Acidic side chains are mixed in among exposed aromatic rings at this site on a DUF3768 domain-containing protein from Pseudomonadota. A binder has to cover the hydrophobic surface without stripping the nearby charges of water and leaving them unpartnered.

Target sequence: MTTLSSANRIRDLNDAMRKAGISSGKWMMTAGVMAQGPDFMLLATRAVQTFSDFSEDNDPYGEHDFGAFDIAGKRVFWKIDYYDRDLRYGSEDPADPDVTTRVLTIMLASEY

Starting nanobody (VHH): EVQLVESGGGLVQPGRSLTLSCAASGSTIAIQNMGWYRQAPGKQRELVAAIAIIGTKYADSVKGRFTISRDNAKNSIYLQMNSLRPEDTALYYCARLRHLRSEPDYWGQGTQVTVSS

Structure prediction before any mutation:
């Protein structure tokens, strides 16, 4: 097993969660996103699932764990974080789903 | 490239309070994992507090006394330090974490906190 294998594993796990949508794990939306209503929430989920605009500038580690897009004139961010199974702190090994809870959060740029 | 600048350190008496600030530039820190670390003389640098989108984490030695917070409008994080003790004396660093348990990929220069009578 190599460092490249582990990095590729993290990316693959992130992509799988993202593309599968809200049924695939712990997806969260901030109060600002939810306040926009269910149509906006659905569009944001779809935009995250289809997101492909990764580059060295916005994804320098190649993990596919962050992105941004616009919906209805609002800038939206999404991010995957790697927690331990108890959500007490970070995962011991983000490449190992047995010890990791992935949490994908969708938020408005204006909230943050 | 992210730049982190700490401020707010100083000399304080035991039992008093101090607020550290960390202003970020070069990138937003709104959704990033951020932390405060400290290094006391002769000791290893240790995590004091971390803030993520979900929740916060504290070292056991500061739990209940220190509070980490984030102000996205100022692109800054803070460490409110209450009930300070001499053992809190250290150089305090602001840092960005790639992963919550990984080594930080960006560090500030540090701000000194000295708790002494």
């Amino acid at each position: 097993m190599t460092t490249l294998s582990s990095a590729n594993r993290i990316r693959d796990l992130n992509d799988a969660m993202r593309k599968a949508g809200i049924s695939s794990g712990k997806w969260m939306m901030t109060a600002g996103v939810m306040a926009q209503g269910p149509d906006f929430m659905l569009l944001a989920t779809r935009a995250v699932q289809t997101f492909s605009d990764f580059s060295e500038d916005n994804d320098p580690y190649g993990e596919h764990d962050f992105g941004a897009f616009d919906i209805a004139g609002k800038r939206v961010f999404w991010k995957i974080d790697y927690y331990d199974r108890d959500l007490r702190y970070g995962s011991e090994d983000p490449a190992d789903p047995d010890v990791t809870t992935r949490v994908l959060t969708i938020m408005l740029a204006s909230e943050y | 490239e992210v730049q982190l600048v700490e401020s707010g350190g100083g000399l304080v008496q035991p039992g008093r309070s101090l607020t550290l600030s960390c202003a970020a530039s070069g990138s937003t820190i709104a959704i990033q994992n951020m932390g405060w670390y400290r290094q006391a003389p002769g000791k290893q640098r240790e995590l004091v507090a971390a803030i993520a989108i979900i929740g916060t984490k504290y070292a056991d030695s500061v739990k209940g006394r220190f509070t980490i917070s984030r102000d996205n409008a100022k692109n800054s994080i803070y460490l409110q330090m209450n009930s300070l003790r001499p053992e809190d004396t250290a150089l305090y660093y602001c840092a960005r974490l790639r992963h919550l348990r990984s080594e930080p990929d960006y560090w500030g220069q540090g701000t000194q906190v000295t708790v002494s009578s």

Every structure and effect described here is a prediction, and none rests on a binding measurement. Numbering runs sequentially along each chain, with no antibody scheme. Residues belong to the nanobody unless labelled as the target's, and each mutant is compared with its parent, the best design up to that point.

Initially, CDR1 and CDR2 meet mainly the target's strands, while CDR3 reaches its loops. A50, K57, L100 and R101 gather around target Y89.

## Mutant 1: K57R+R101F

K57R+R101F is predicted to weaken binding sharply. In the parent, both residues touch target Y89, and R101 also forms a salt bridge to target E92 and a hydrogen bond to the target G90 backbone. Phenylalanine can make neither polar interaction, but the mutant has no reliably modelled complex, and the two mutations cannot be judged separately.

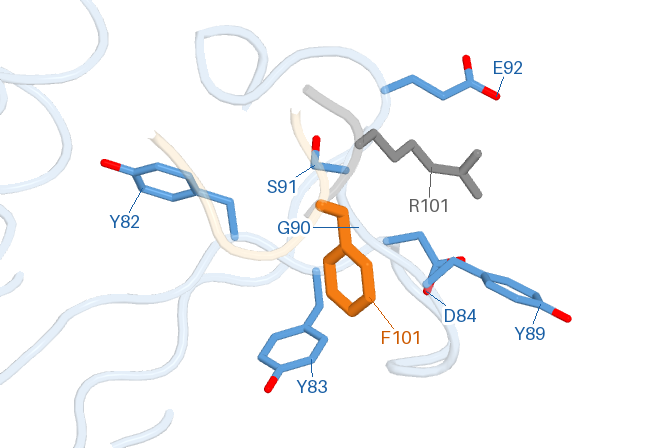
R101F near target Y89, G90 and E92, with the old side chain gray, the new one orange and target residues blue. These views use one predicted model apiece and draw its polar contacts as dashes; the discussion ignores those that don't recur across predictions.

## Mutant 2: T28I+R98H

This pair is expected to enhance affinity. In CDR1, T28 has no stable partner, whereas I28 reaches target F77. In CDR3, H98 keeps the contact with target Y61 and trades arginine's salt bridge to target E63 for close packing and a hydrogen bond. Extra hydrophobic burial or a snugger polar fit could explain the gain. Both mutations carry forward.

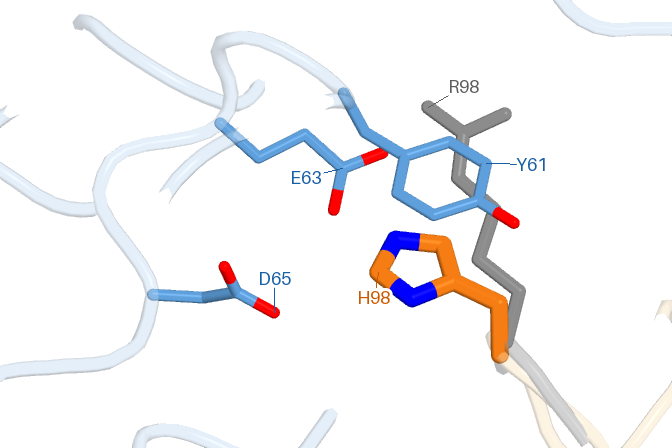
R98H beside target Y61, E63 and D65.

## Mutant 3: A30S+H98R+R101F

A large loss of affinity is expected here. S30 mostly gives up alanine's contact with target Y112, and R98 returns to its salt bridge. F101 only grazes target G90, abandoning arginine's backbone hydrogen bond and its salt bridge, which in this parent goes to target D84. That lost network is a plausible cause, though all three mutations may contribute.

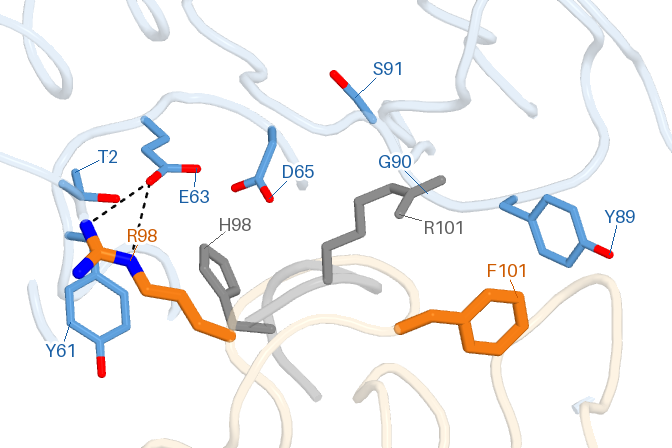
H98R and R101F with target Y61, E63, Y89 and G90.

## Mutant 4: Q32L+I53T+I54H

Together, these mutations are predicted to strengthen binding. L32 in CDR1 finds target Y112, where glutamine has no lasting contact. In CDR2, a loosely fitting I53 becomes a threonine that hydrogen-bonds to target D81. H54 retains the contact with target M28 and the backbone bond to target Y83, and adds a hydrogen bond to target T105. This strand surface seems to reward polar partners, although no mutation is isolated. The triple becomes the parent.

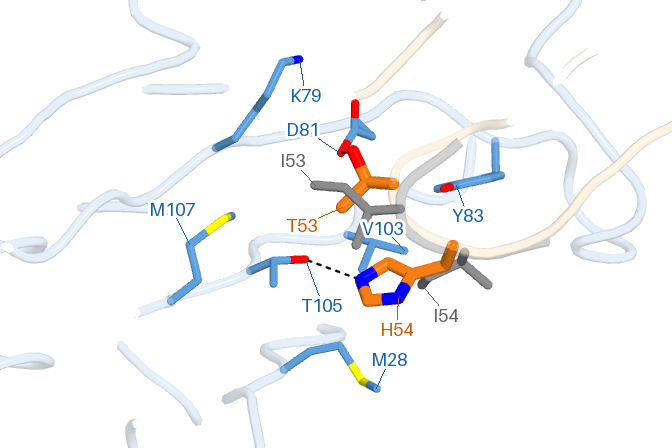
I53T and I54H facing target M28, D81, Y83 and T105.

## Mutant 5: K57G

On its own, K57G is expected to reduce affinity severely. The CDR2 lysine lies against target Y89, and without it no dependable binding geometry emerges. Lysine's methylene groups probably help cover the ring, though glycine could also loosen the nanobody's backbone.

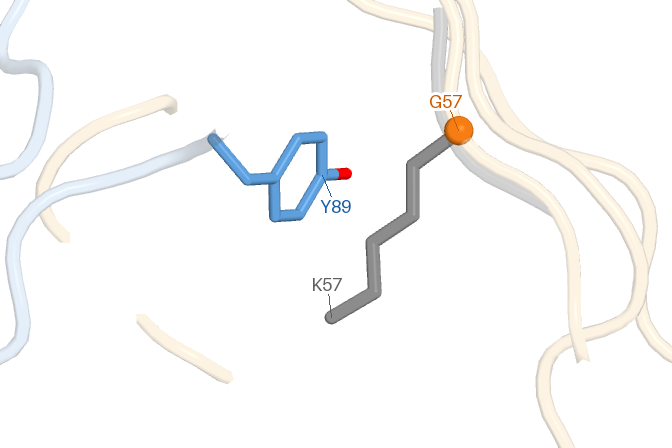
K57G near target Y89, with the mutant laid onto the parent's pose.

## Mutant 6: G55L

G55L is predicted to strengthen binding. Glycine makes no consistent contact at this CDR2 position, while leucine touches both target Y83 and Y89. Its neighbour H54 gains packing and another hydrogen bond with target Y83, although N33 loses its bond to target D81. Filling space beside two aromatic rings is the likely benefit, and L55 stays in the parent.

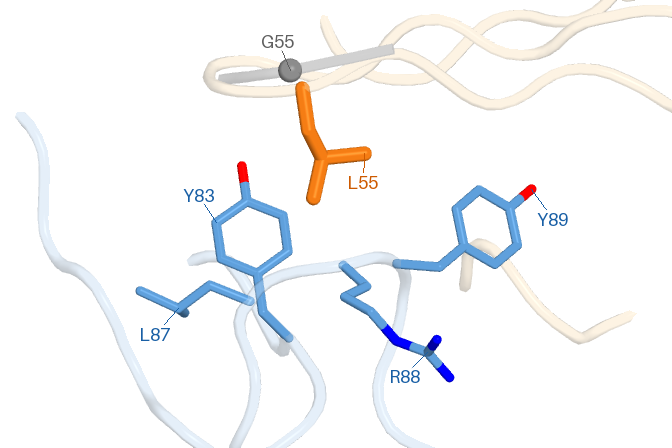
G55L among target Y83, L87, R88 and Y89.

## Mutant 7: L32Q

Predicted affinity is essentially unchanged by L32Q. Leucine contacts target K79, M107 and Y112, whereas glutamine merely brushes the first of these. The rest of CDR1 appears to compensate: A30 picks up target Y112, and I31 gains target F66 and a backbone hydrogen bond with target K79. The parent keeps L32.

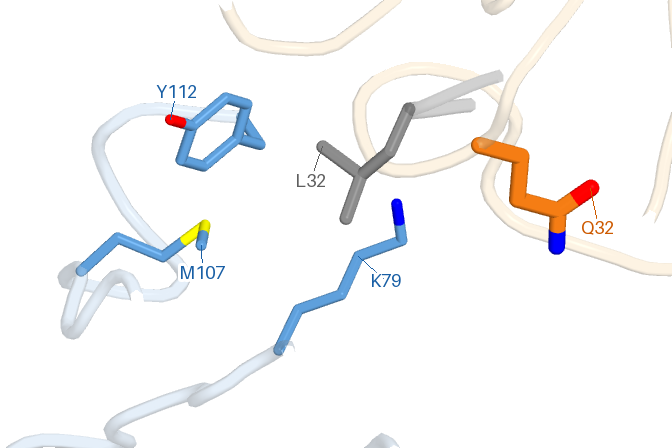
L32Q next to target K79, M107 and Y112.

## Mutant 8: L32Q+H98R+R101F

This combination is predicted to weaken binding greatly. Q32 again makes little contact, R98 pairs with target E63, and F101 holds on to target Y89 but loses arginine's other partners. Since L32Q is about neutral alone, suspicion falls on the two CDR3 mutations.

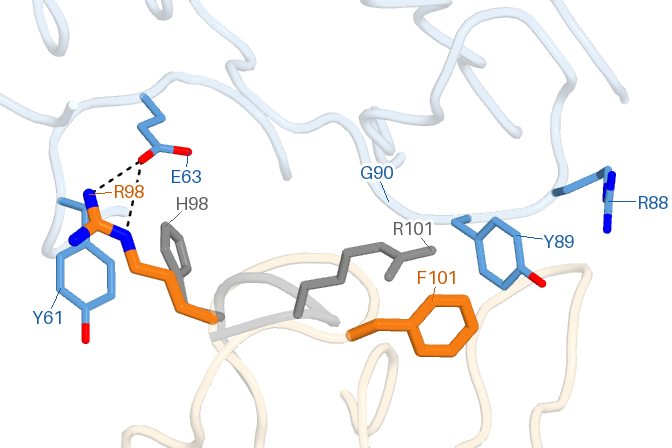
H98R and R101F near target Y61, E63 and Y89, with the parent laid onto the new pose.

## Mutant 9: T53V+K57V+H98L

Expected affinity falls steeply with these three. Valine resembles threonine in shape but lacks the hydroxyl that bonds to target D81. L98 still touches target Y61 and gains a backbone bond with target K79, yet loses the bond to target E63. V57 remains on target Y89, while A50 and L55 slip off it. Depriving two carboxylates of a partner and uncovering the tyrosine could both be costly.

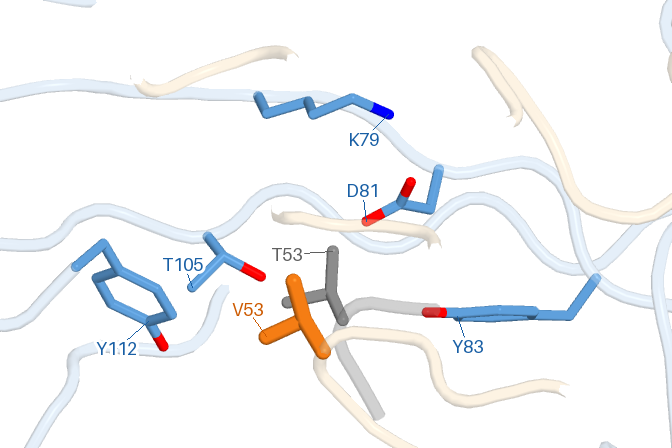
T53V near target D81, Y83, T105 and Y112.

## Mutant 10: H54V+L55G

H54V+L55G is expected to reduce affinity by a wide margin. V54 preserves the backbone bond to target Y83 but none of histidine's packing or side-chain hydrogen bonds, and G55 lets go of both target tyrosines. The pair undoes the G55L gain, and the smaller residue at 54 probably adds to the damage.

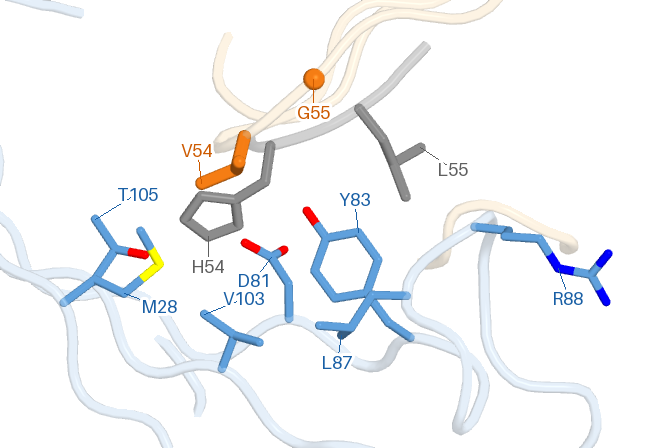
H54V and L55G with target M28, Y83, V103 and T105.

## Mutant 11: H98R

H98R alone is predicted to weaken binding a great deal. Arginine still meets target Y61 and forms a salt bridge to target E63, replacing histidine's packing and hydrogen bond there, while T53 loses target Y112. These changes hardly explain so large an effect, but perhaps the compact ring fits better and costs less to immobilize. A salt bridge is not automatically an upgrade.

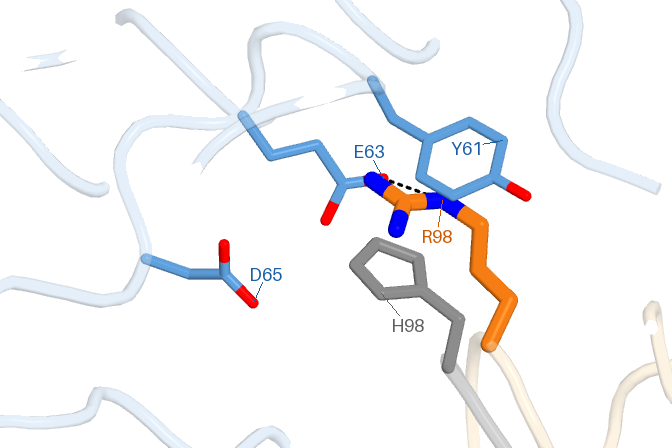
H98R against target Y61, E63 and D65.

## Mutant 12: H99V+R101S

The prediction for H99V+R101S is much weaker binding. In the parent, H99 hydrogen-bonds to target E63 and nestles against target Y82 and P94, while R101 pairs with target D84. Valine cannot make that hydrogen bond, and serine lacks arginine's charge and reach. Two CDR3 anchors are probably lost, though the mutant's placement is too uncertain to tell.

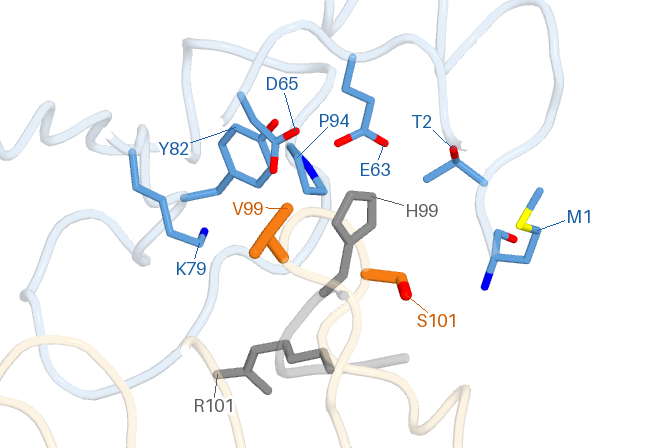
H99V and R101S laid onto the parent's pose, with target E63, Y82 and P94.

## Mutant 13: H54W+H99N+R101N

These mutations are expected to reduce affinity heavily. W54 keeps target M28 and the bond to target T105, and reaches target T30, but loses target Y83 and V103. N99 retains only target Y82, and N101 just skims the target loop from G90 to E92. The asparagines may be too short, and the tryptophan too bulky.

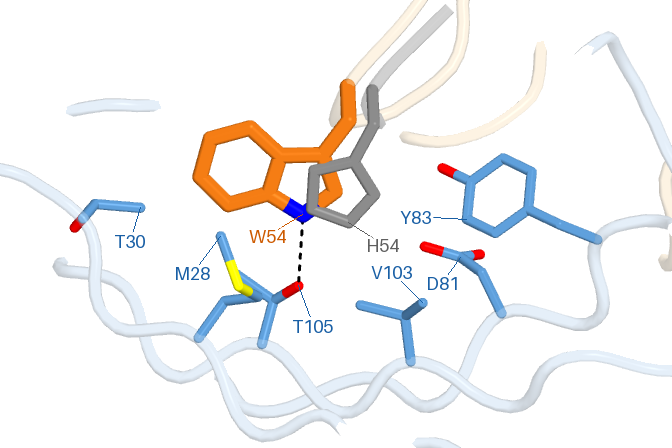
H54W beside target M28, T30, Y83 and T105.

## Mutant 14: L32F+L100F+R101K

Binding is predicted to weaken drastically with this set, and no trustworthy complex is obtained. The parent's L100 fits against target Y83, Y89 and G90, and L32 against target K79, M107 and Y112, so phenylalanine might crowd either spot. Lysine preserves the charge at 101 but lacks arginine's flat array of hydrogen-bond donors. Any of the three could be responsible.

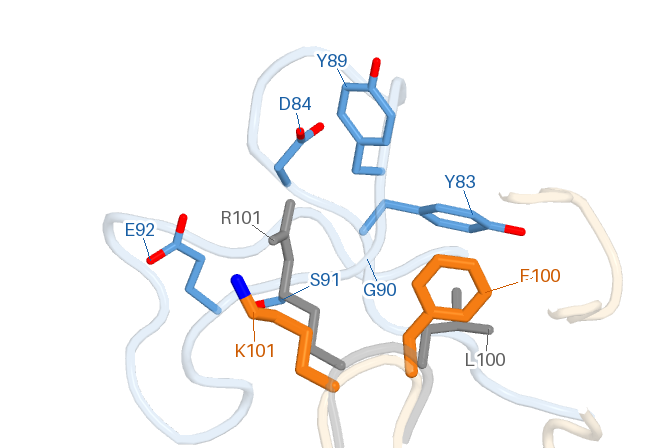
L100F and R101K near target Y83, D84, Y89 and E92.

## Mutant 15: N33D

N33D is expected to reduce affinity. The CDR1 asparagine sits at the edge of target D81. Aspartate gains a salt bridge to target K79 but puts its negative charge close to target D81, and the repulsion plausibly outweighs the new pairing. L100 also loses its backbone bond to target Y89.

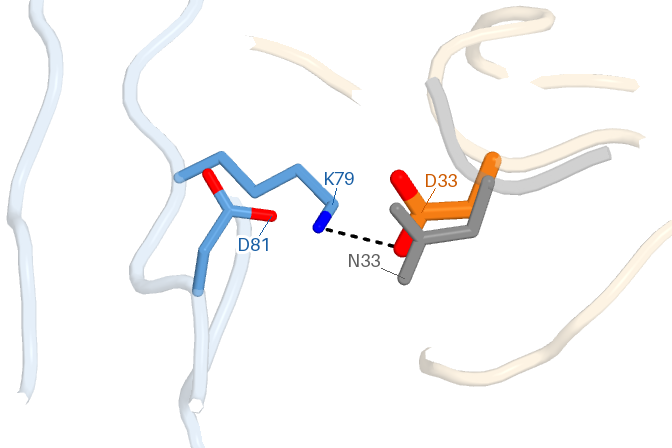
N33D with target K79 and D81.

## Mutant 16: A50F

With A50F, predicted binding is far weaker. Both side chains touch target Y89, but in the mutant H54 loses its hydrogen bonds to target Y83 and its contact with target V103. The larger ring seems to act as a wedge that displaces CDR2.

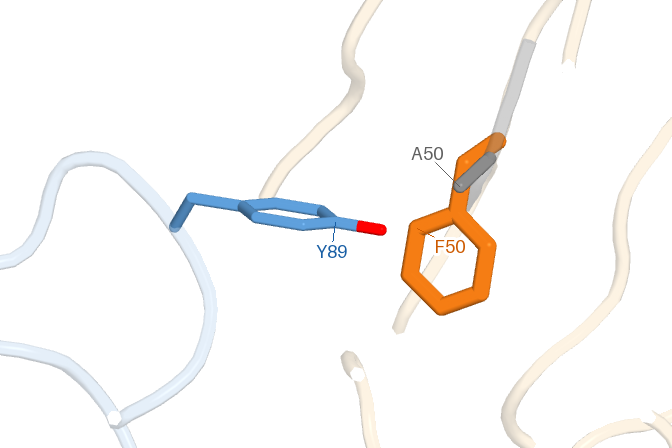
A50F beside target Y89.

## Mutant 17: L97I+R101L+D105Q

This CDR3 triple is predicted to weaken binding. Position 97 remains marginal to target Y89, and Q105 preserves aspartate's packing and hydrogen bond with target Y61. L101 still covers target Y89, G90 and E92, but has no salt bridge to target D84 or bond to the target G90 backbone. Those missing polar contacts are the likeliest explanation.

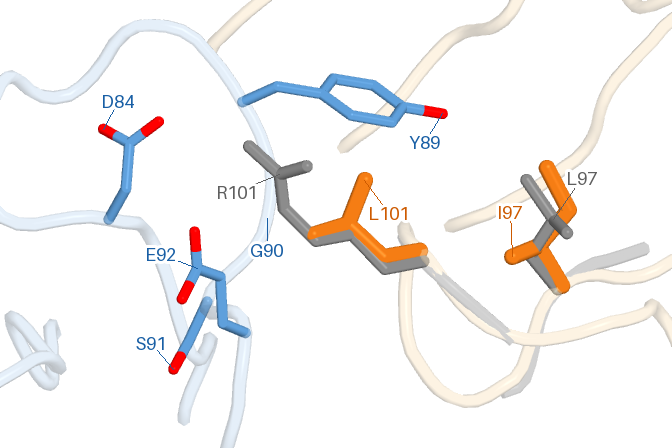
L97I and R101L with target D84, Y89, G90 and E92.

## What this target wants

The best design overall is mutant 6, which carries T28I+Q32L+I53T+I54H+G55L+R98H. Its interface is modelled with confidence, and it is predicted to bind much more strongly than the starting nanobody.

Final sequence: EVQLVESGGGLVQPGRSLTLSCAASGSIIAILNMGWYRQAPGKQRELVAAIATHLTKYADSVKGRFTISRDNAKNSIYLQMNSLRPEDTALYYCARLHHLRSEPDYWGQGTQVTVSS

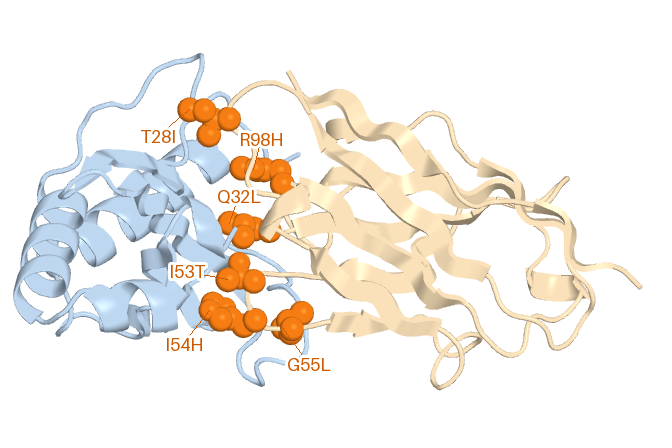
The final complex, with the target pale blue, the nanobody pale orange and side chains that differ from the start as orange spheres.

The predictions favor close, mostly aliphatic cover for target Y83 and Y89: a small A50, leucines at 55 and 100, and the long side chain of K57. Single mutations support the choices at 50, 55 and 57.

Around that patch, they favor hydrogen-bonding groups of matching reach. T53 serves target D81, H54 serves target Y83 and T105, and H98 and H99 share target E63. R101 combines packing with a salt bridge and a bond to the target backbone. Among these, only the preference for histidine over arginine at 98 is isolated. Every mutant lacking R101 has lower predicted affinity, but each also carries other mutations. CDR1 looks more adaptable, since position 32 accepts leucine or glutamine and I28 makes no steady contact in the final model.

The modelled results argue against bulk at 50, glycine at 55 or 57, arginine at 98 and a negative charge at 33 beside target D81. They also discourage swapping the partners of the target's carboxylates for hydrophobic or shorter side chains.